Researcher: The N-terminal domain of a DjlA-type co-chaperone from Magnetospirillum offers a largely helical site where greasy side chains lie among charged ones. How can a 73-residue minibinder cover the first while accommodating the second?

The target is: MFTKEFSLEQRIAACKMCYRMIVADHRVRETEHEILDDIELLMGLRGRISREDLAIAPDLAVFDTDRSRVAVMLQLFAVAFADRQIHDDELEILRRYAHAFGLTAEKFEEIATWGRRHSVLFEQARDIINV

The starting binder is: SLSEEEEKELQEALESFSNFFEPAMNKLISILQANQKAKEEGGEGDPEIIKTGKKTLRALQLIQDTFIIYYLN

Folding the sequences together gives this model.
């Protein structure tokens, strides 16, 4: 079981990474607000961190094990693919995080493939619902 | 990089989740597609299917987020 909990500092950094990825290219959509709110709640940060604080650069050094680096990358891909097709600019941001973590291109593509499998299904369901 | 044991644990966890999640999503998609087909064939479709579908999709998103945050961390 892959079960190590994030520390408070890791949870804060993860939320900042999600926020920066979502807002870097586009305005945050209503669906993306819901996803961010869910992540803040699940990480125990709801009502304790402002959107101004989320805009401050994350401290990536808090992810000091390969386990924590892979886990946060999975979270970022889940967020990126949840309600939209990922754009090349967003993929570049994710590649920069992966590079900062020392992840190989092969590991990055493995994580991306897992996230993409699920995002296609979300996209199909949303397309039917919003017709 | 991950140890061999950590990599095996990761792959087993991801596969186990996908084996649950993908059929659940495909079942939802199938129900939504049947409703859409009924609309296209001259019916009105069932608006309760759309309302329930929105709730189910939201729940599946939350389940995925919970899996990543609590299972893999």
């Amino acid at each position: 079981m892959f079960t190590k909990e994030f520390s408070l500092e890791q949870r804060i950094a993860a939320c900042k990474m999600c926020y920066r990825m979502i807002v870097a290219d586009h305005r945050v959509r209503e669906t993306e607000h819901e996803i961010l709110d869910d992540i803040e709640l699940l990480m125990g940060l709801r009502g304790r961190i402002s959107r101004e604080d989320l805009a401050i650069a994350p401290d990536l050094a808090v992810f000091d094990t390969d386990r924590s680096r892979v886990a946060v990358m999975l979270q970022l891909f889940a967020v990126a693919f949840a309600d939209r097709q990922i754009h090349d600019d967003e993929l570049e941001i994710l590649r920069r995080y992966a590079h900062a973590f020392g992840l190989t291109a092969e590991k990055f593509e493995e994580i991306a493939t897992w996230g993409r499998r699920h995002s296609v299904l979300f996209e199909q369901a949303r397309d039917i619902i919003n017709v | 990089s991950l140890s061999e044991e950590e990599e095996k644990e990761l792959q087993e966890a991801l596969e186990s989740f996908s084996n649950f999640f993908e059929p659940a999503m495909n079942k939802l998609i199938s129900i939504l597609q049947a409703n859409q087909k009924a609309k296209e064939e001259g019916g009105e479709g069932d608006p309760e299917i759309i309302k329930t579908g929105k709730k189910t999709l939201r729940a599946l998103q939350l389940i995925q987020d919970t899996f990543i945050i609590y299972y893999l961390n």

Modeller: Every structure and outcome here is computed, not measured. The binder lays two helices across the site. Each trial makes swaps in the parent, the best binder so far, and is judged against it.

Researcher: Is D65W predicted to make the binder stick better?

Modeller: Yes, predicted binding improves. Binder Asp65, in the second helix, sits near the like-charged target Asp38. Tryptophan instead packs against target Ile35, Asp38, Ile39, Leu42, Val79 and Ala82, probably both relieving repulsion and filling a greasy pocket. This becomes the parent.

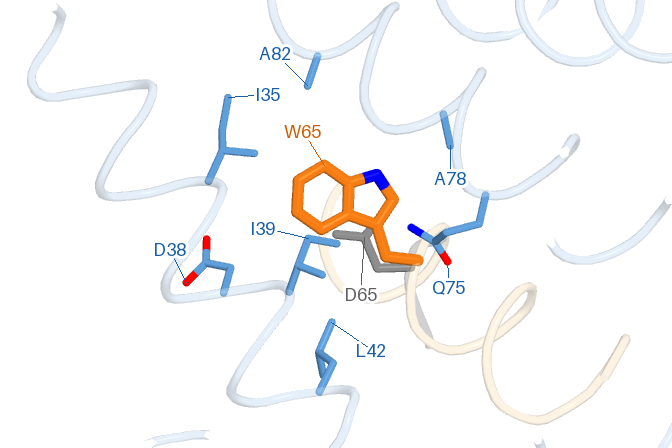
D65W beside target Ile35, Asp38, Ile39 and Leu42, with the old side chain gray, the new orange and target residues blue. Only one of the repeated predictions is pictured each time, with dashes for its possible hydrogen bonds; the text counts only contacts that most of the models share.

Researcher: Would E6F+F17P+L57W tighten or loosen the modelled grip?

Modeller: Loosen it greatly, and no reliable pose emerges. In the parent, binder Glu6 touches target Phe2, binder Phe17 meets target Trp114 and His118, and binder Leu57 meets target Phe122 and Ala125. Proline may disrupt the first helix, or tryptophan may crowd its neighbours, but neither is tested alone.

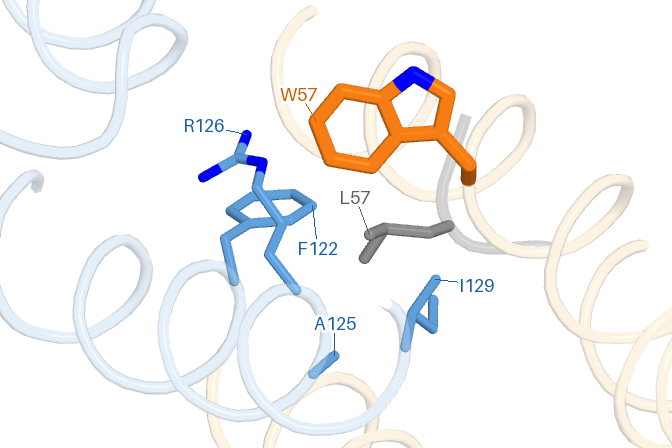
L57W laid onto the parent's pose, near target Phe122, Ala125, Arg126 and Ile129.

Researcher: Would F21L likely compromise the hold?

Modeller: Unlikely; the predicted hold stays about the same. Leucine in this first-helix position touches target His118 and Phe122 just as phenylalanine does, so the ring seems dispensable. The parent stays.

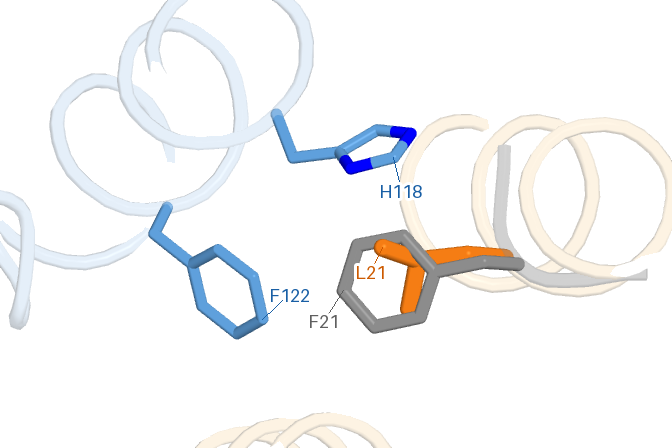
F21L beside target His118 and Phe122.

Researcher: Does E15D improve predicted binding?

Modeller: No, it stays roughly level. Binder Glu15 forms a salt bridge with target Arg117, which the shorter aspartate loses. That pair apparently contributes little, and the parent is unchanged.

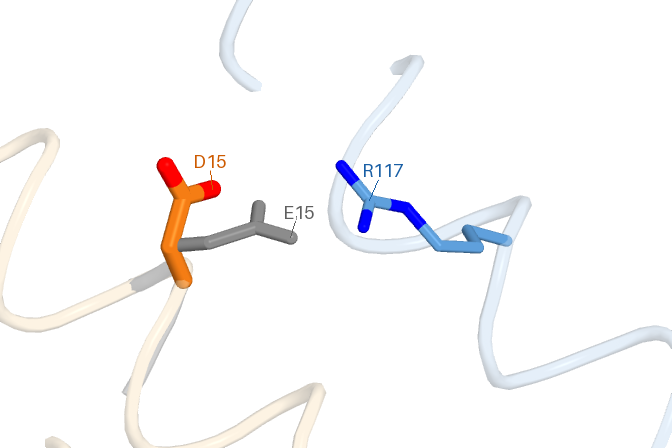
E15D near target Arg117.

Researcher: Would Q11R+L14M+Q61R+W65F tighten or loosen the grip?

Modeller: Neither, the predictions suggest. Binder Arg11 turns a hydrogen bond with target Glu110 into a salt bridge, but nears the positive target Lys107. Binder Arg61 gains bridges to target Glu34 and Asp38. Binder Met14 keeps leucine's contacts, and binder Phe65 occupies much the same pocket as tryptophan. Gains and losses may cancel; none of these is kept.

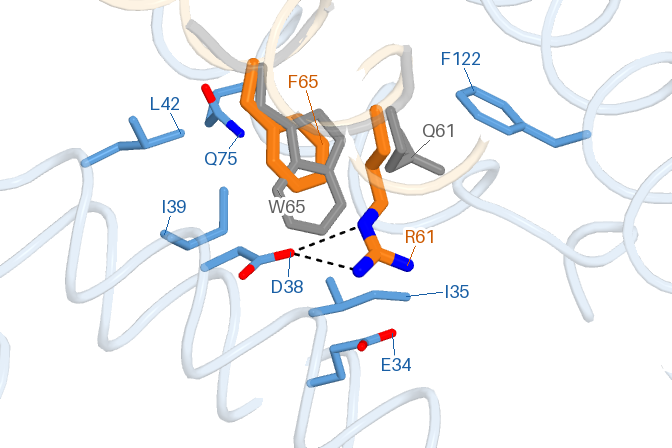
W65F and Q61R among target Glu34, Asp38, Leu42 and Phe122.

Researcher: Would L14K likely weaken the hold?

Modeller: Unlikely; it is computed to stay similar. Binder Leu14 packs against target Leu74 and Trp114. Lysine keeps the latter and trades the former for a bridge to target Glu110, seemingly an even exchange. The parent stands.

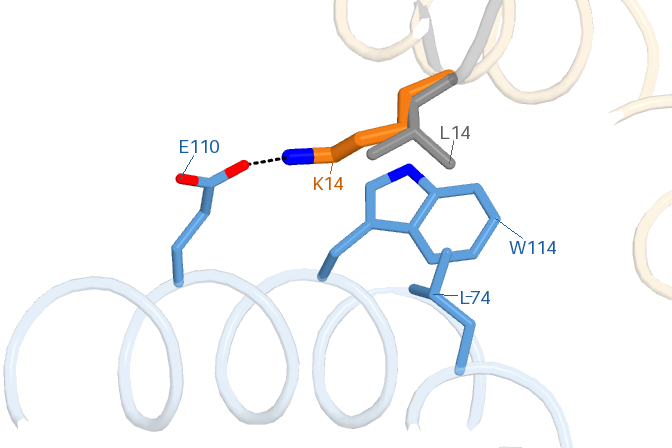
L14K with target Leu74, Glu110 and Trp114.

Researcher: Does L2F+F21Y+L57I+R58V make the binder stick better?

Modeller: No, predicted binding worsens. Binder Val58 loses arginine's bridge to target Asp38, and binder Phe2, in the opening loop, loses leucine's contact with target Phe2. Binder Tyr21 keeps the old contacts, while binder Ile57 adds target Arg126 and Ile129. The lost bridge is a plausible cause, though unproven, and the set is dropped.

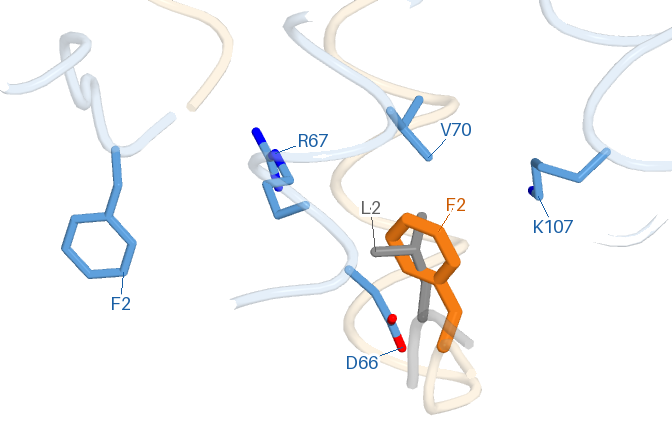
L2F near target Phe2, Asp66, Arg67 and Val70.

Researcher: Would L10M+F21L+T66G tighten or loosen the modelled grip?

Modeller: Tighten it, giving a new parent. Binder position 10, in the first helix, shifts from target Phe2 to target Val70, perhaps through methionine's flexibility. Binder Leu21 keeps the same partners, and binder position 66 only grazes target Leu42 either way. F21L alone changes little, which points toward the other swaps or the combination.

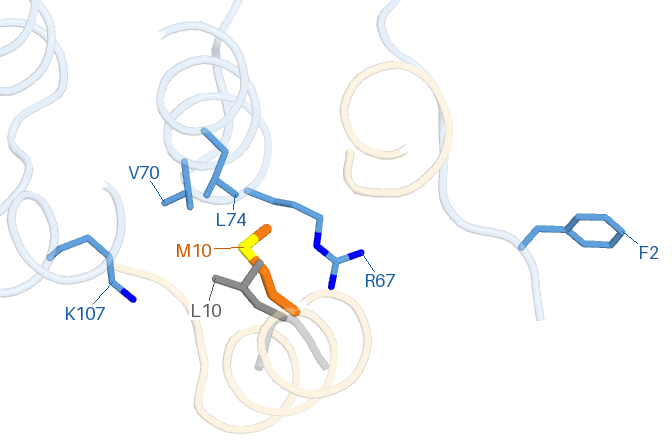
L10M near target Phe2, Arg67, Val70 and Leu74.

Researcher: Would E7D+L14M+Q61R+Y70N likely compromise the hold?

Modeller: Unlikely; the predicted hold tightens, and all four carry forward. Binder Arg61 bridges to target Asp38 while retaining glutamine's packing on target Phe122. Binder Met14 keeps target Leu74 and Trp114, adding a backbone hydrogen bond to the latter. Binder Asp7 preserves the bridge to target Lys107, while binder Asn70 gives up tyrosine's contacts with target Glu5 and Leu42. L14M and Q61R also appear in an earlier neutral set, so the credit is unclear.

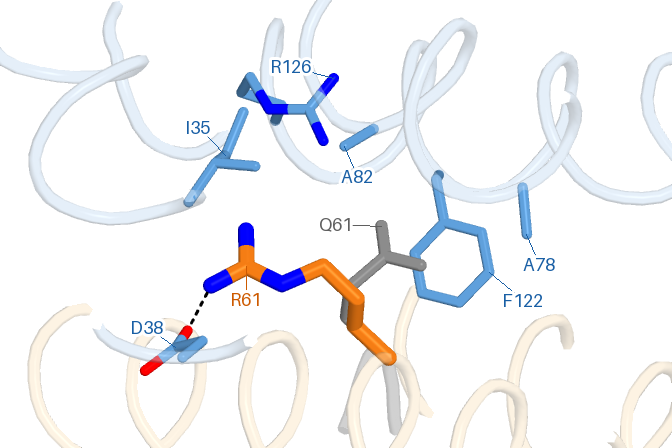
Q61R near target Ile35, Asp38, Ala82 and Phe122.

Researcher: Is M10I expected to improve binding?

Modeller: No, it is expected to worsen it. Binder Met10 touches target Arg67 and Val70; isoleucine retains only Arg67. The shorter, branched chain presumably reaches less well, and methionine stays.

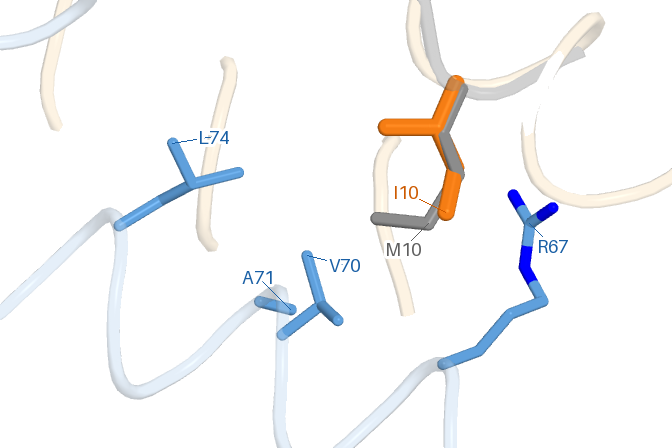
M10I beside target Arg67 and Val70.

Researcher: Would W65K+G66T+N70S tighten or loosen the grip?

Modeller: Loosen it sharply, by prediction. Binder Lys65 bridges to target Asp38 but abandons tryptophan's packing on target Ile39, Leu42, Ala78 and Val79. Binder Thr66 now leans on target Leu42, and binder Ser70 loses asparagine's faint contacts. The emptied pocket is the likeliest cause, though not isolated. The parent remains.

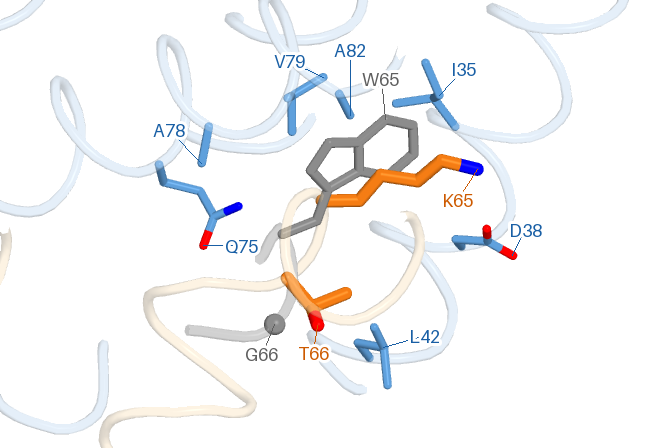
W65K and G66T near target Asp38, Leu42 and Val79, with the old binder laid onto the new pose.

Researcher: Would L62M likely weaken the hold?

Modeller: Unlikely; the modelled hold hardly moves. Binder Leu62, in the second helix, touches target Asp38, and methionine adds target Leu42 without evident benefit. Leucine stays.

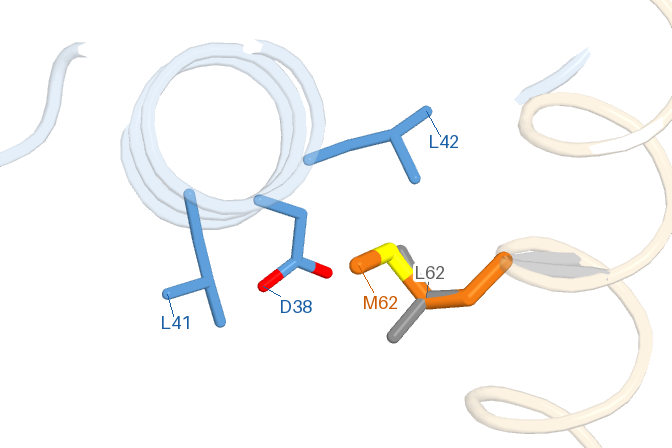
L62M beside target Asp38, Leu41 and Leu42.

Researcher: Does D7E+M10L+W65F+Y71F make the binder stick better?

Modeller: No, predicted binding is far worse. Binder Glu7 keeps the bridge to target Lys107, and binder Leu10 exchanges target Arg67 for Leu74. Binder Phe65 stays in the pocket but loses target Gln75, while binder Phe71 loses a backbone hydrogen bond to target Lys4. These modest shifts do not clearly explain so large a drop. All are discarded.

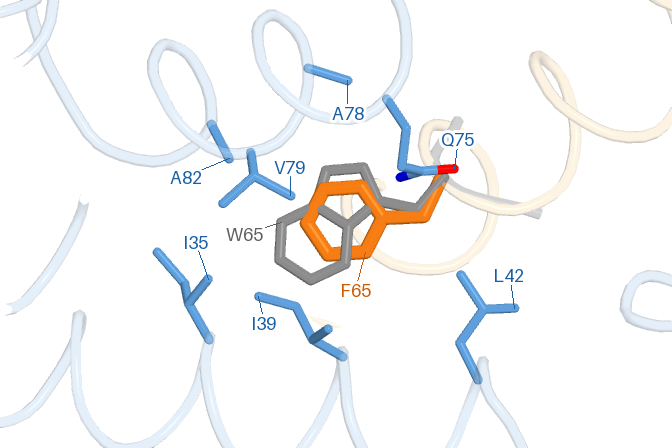
W65F among target Ile39, Leu42, Gln75 and Val79.

Researcher: Would Q11K tighten or loosen the modelled grip?

Modeller: Neither, likely. Binder Gln11 only brushes target Lys107 and Glu110. Lysine pairs with the glutamate but approaches the target's lysine, so attraction may offset repulsion. The parent is retained.

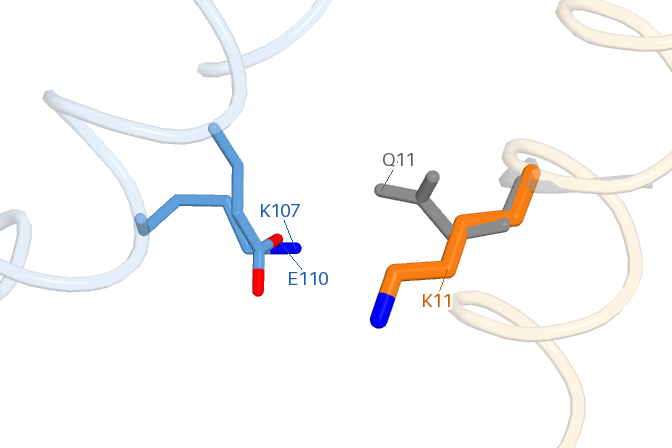
Q11K near target Lys107 and Glu110.

Researcher: Would I68T likely compromise the hold?

Modeller: Yes, severely in the predictions. Binder Ile68, late in the second helix, packs against target Leu74, Gln75 and Trp114. Threonine keeps those neighbours and even hydrogen-bonds to Gln75, but a smaller, polar side chain probably suits this greasy spot poorly. Nearby, binder Ile69 loses its backbone bond to target Phe6. Isoleucine stays.

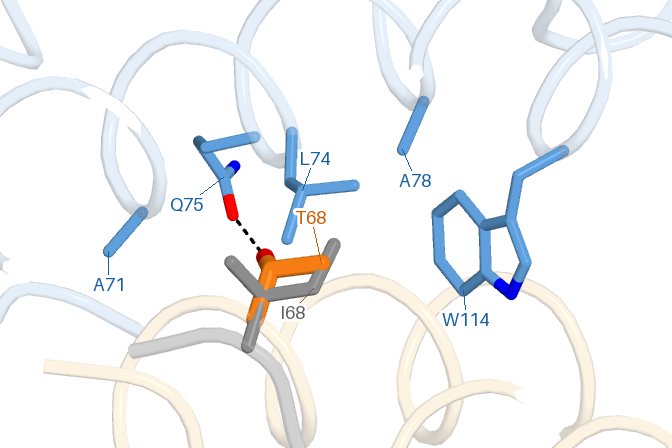
I68T among target Leu74, Gln75 and Trp114.

Researcher: Does F17M+K54G+W65F+N73V improve predicted binding?

Modeller: No, it falls steeply. Binder Met17 loses target His118, binder Gly54 nearly loses target Ile129, and binder Phe65 again lacks target Gln75. At the binder's tail, Val73 forfeits asparagine's hydrogen bonds with target Lys4, Glu5, Gln10 and Arg67. Any of these could matter, and none is kept.

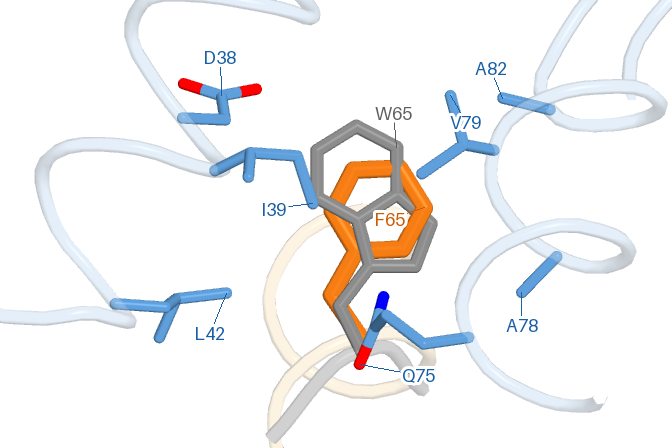
W65F beside target Asp38, Ile39, Leu42 and Gln75.

Researcher: Which design comes out best, and what does this target want?

Modeller: The best carries E7D+L10M+L14M+F21L+Q61R+D65W+T66G+Y70N. It is predicted to bind far better than the start, with a confidently modelled interface.

Its sequence is: SLSEEEDKEMQEAMESFSNFLEPAMNKLISILQANQKAKEEGGEGDPEIIKTGKKTLRALRLIQWGFIINYLN

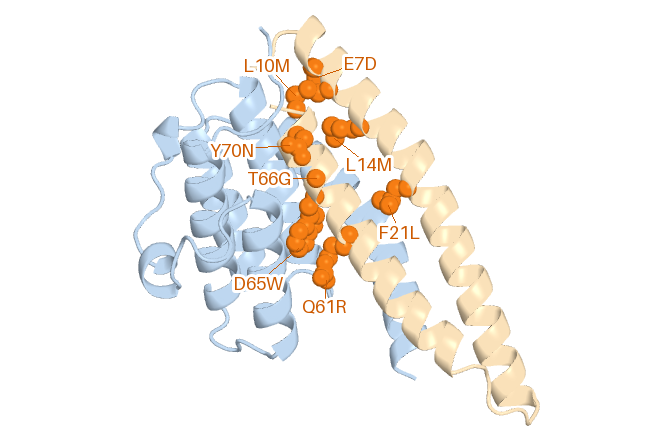
The whole final complex, with the target pale blue, the binder pale orange and side chains that differ from the start as orange spheres.

Modeller: The predictions favor a large aromatic at binder position 65, in the pocket lined by target Ile39, Leu42 and Val79. Tryptophan has the best support; phenylalanine appears only in mixed sets, with neutral or much poorer results. They also favor hydrophobic isoleucine at binder 68, against target Leu74 and Trp114, and methionine over isoleucine at binder 10, reaching target Val70.

With less certainty, they favor keeping binder Arg58 and Arg61 beside target Asp38, binder Phe17 on target Trp114 and His118, and the hydrogen bonds of binder Asn73. Binder positions 11, 14, 15, 21 and 62 tolerate the single swaps tried, and added salt bridges around target Glu110 bring no clear gain. The predictions argue against charge at binder 65, a small polar residue at binder 68 and, tentatively, proline within the first helix.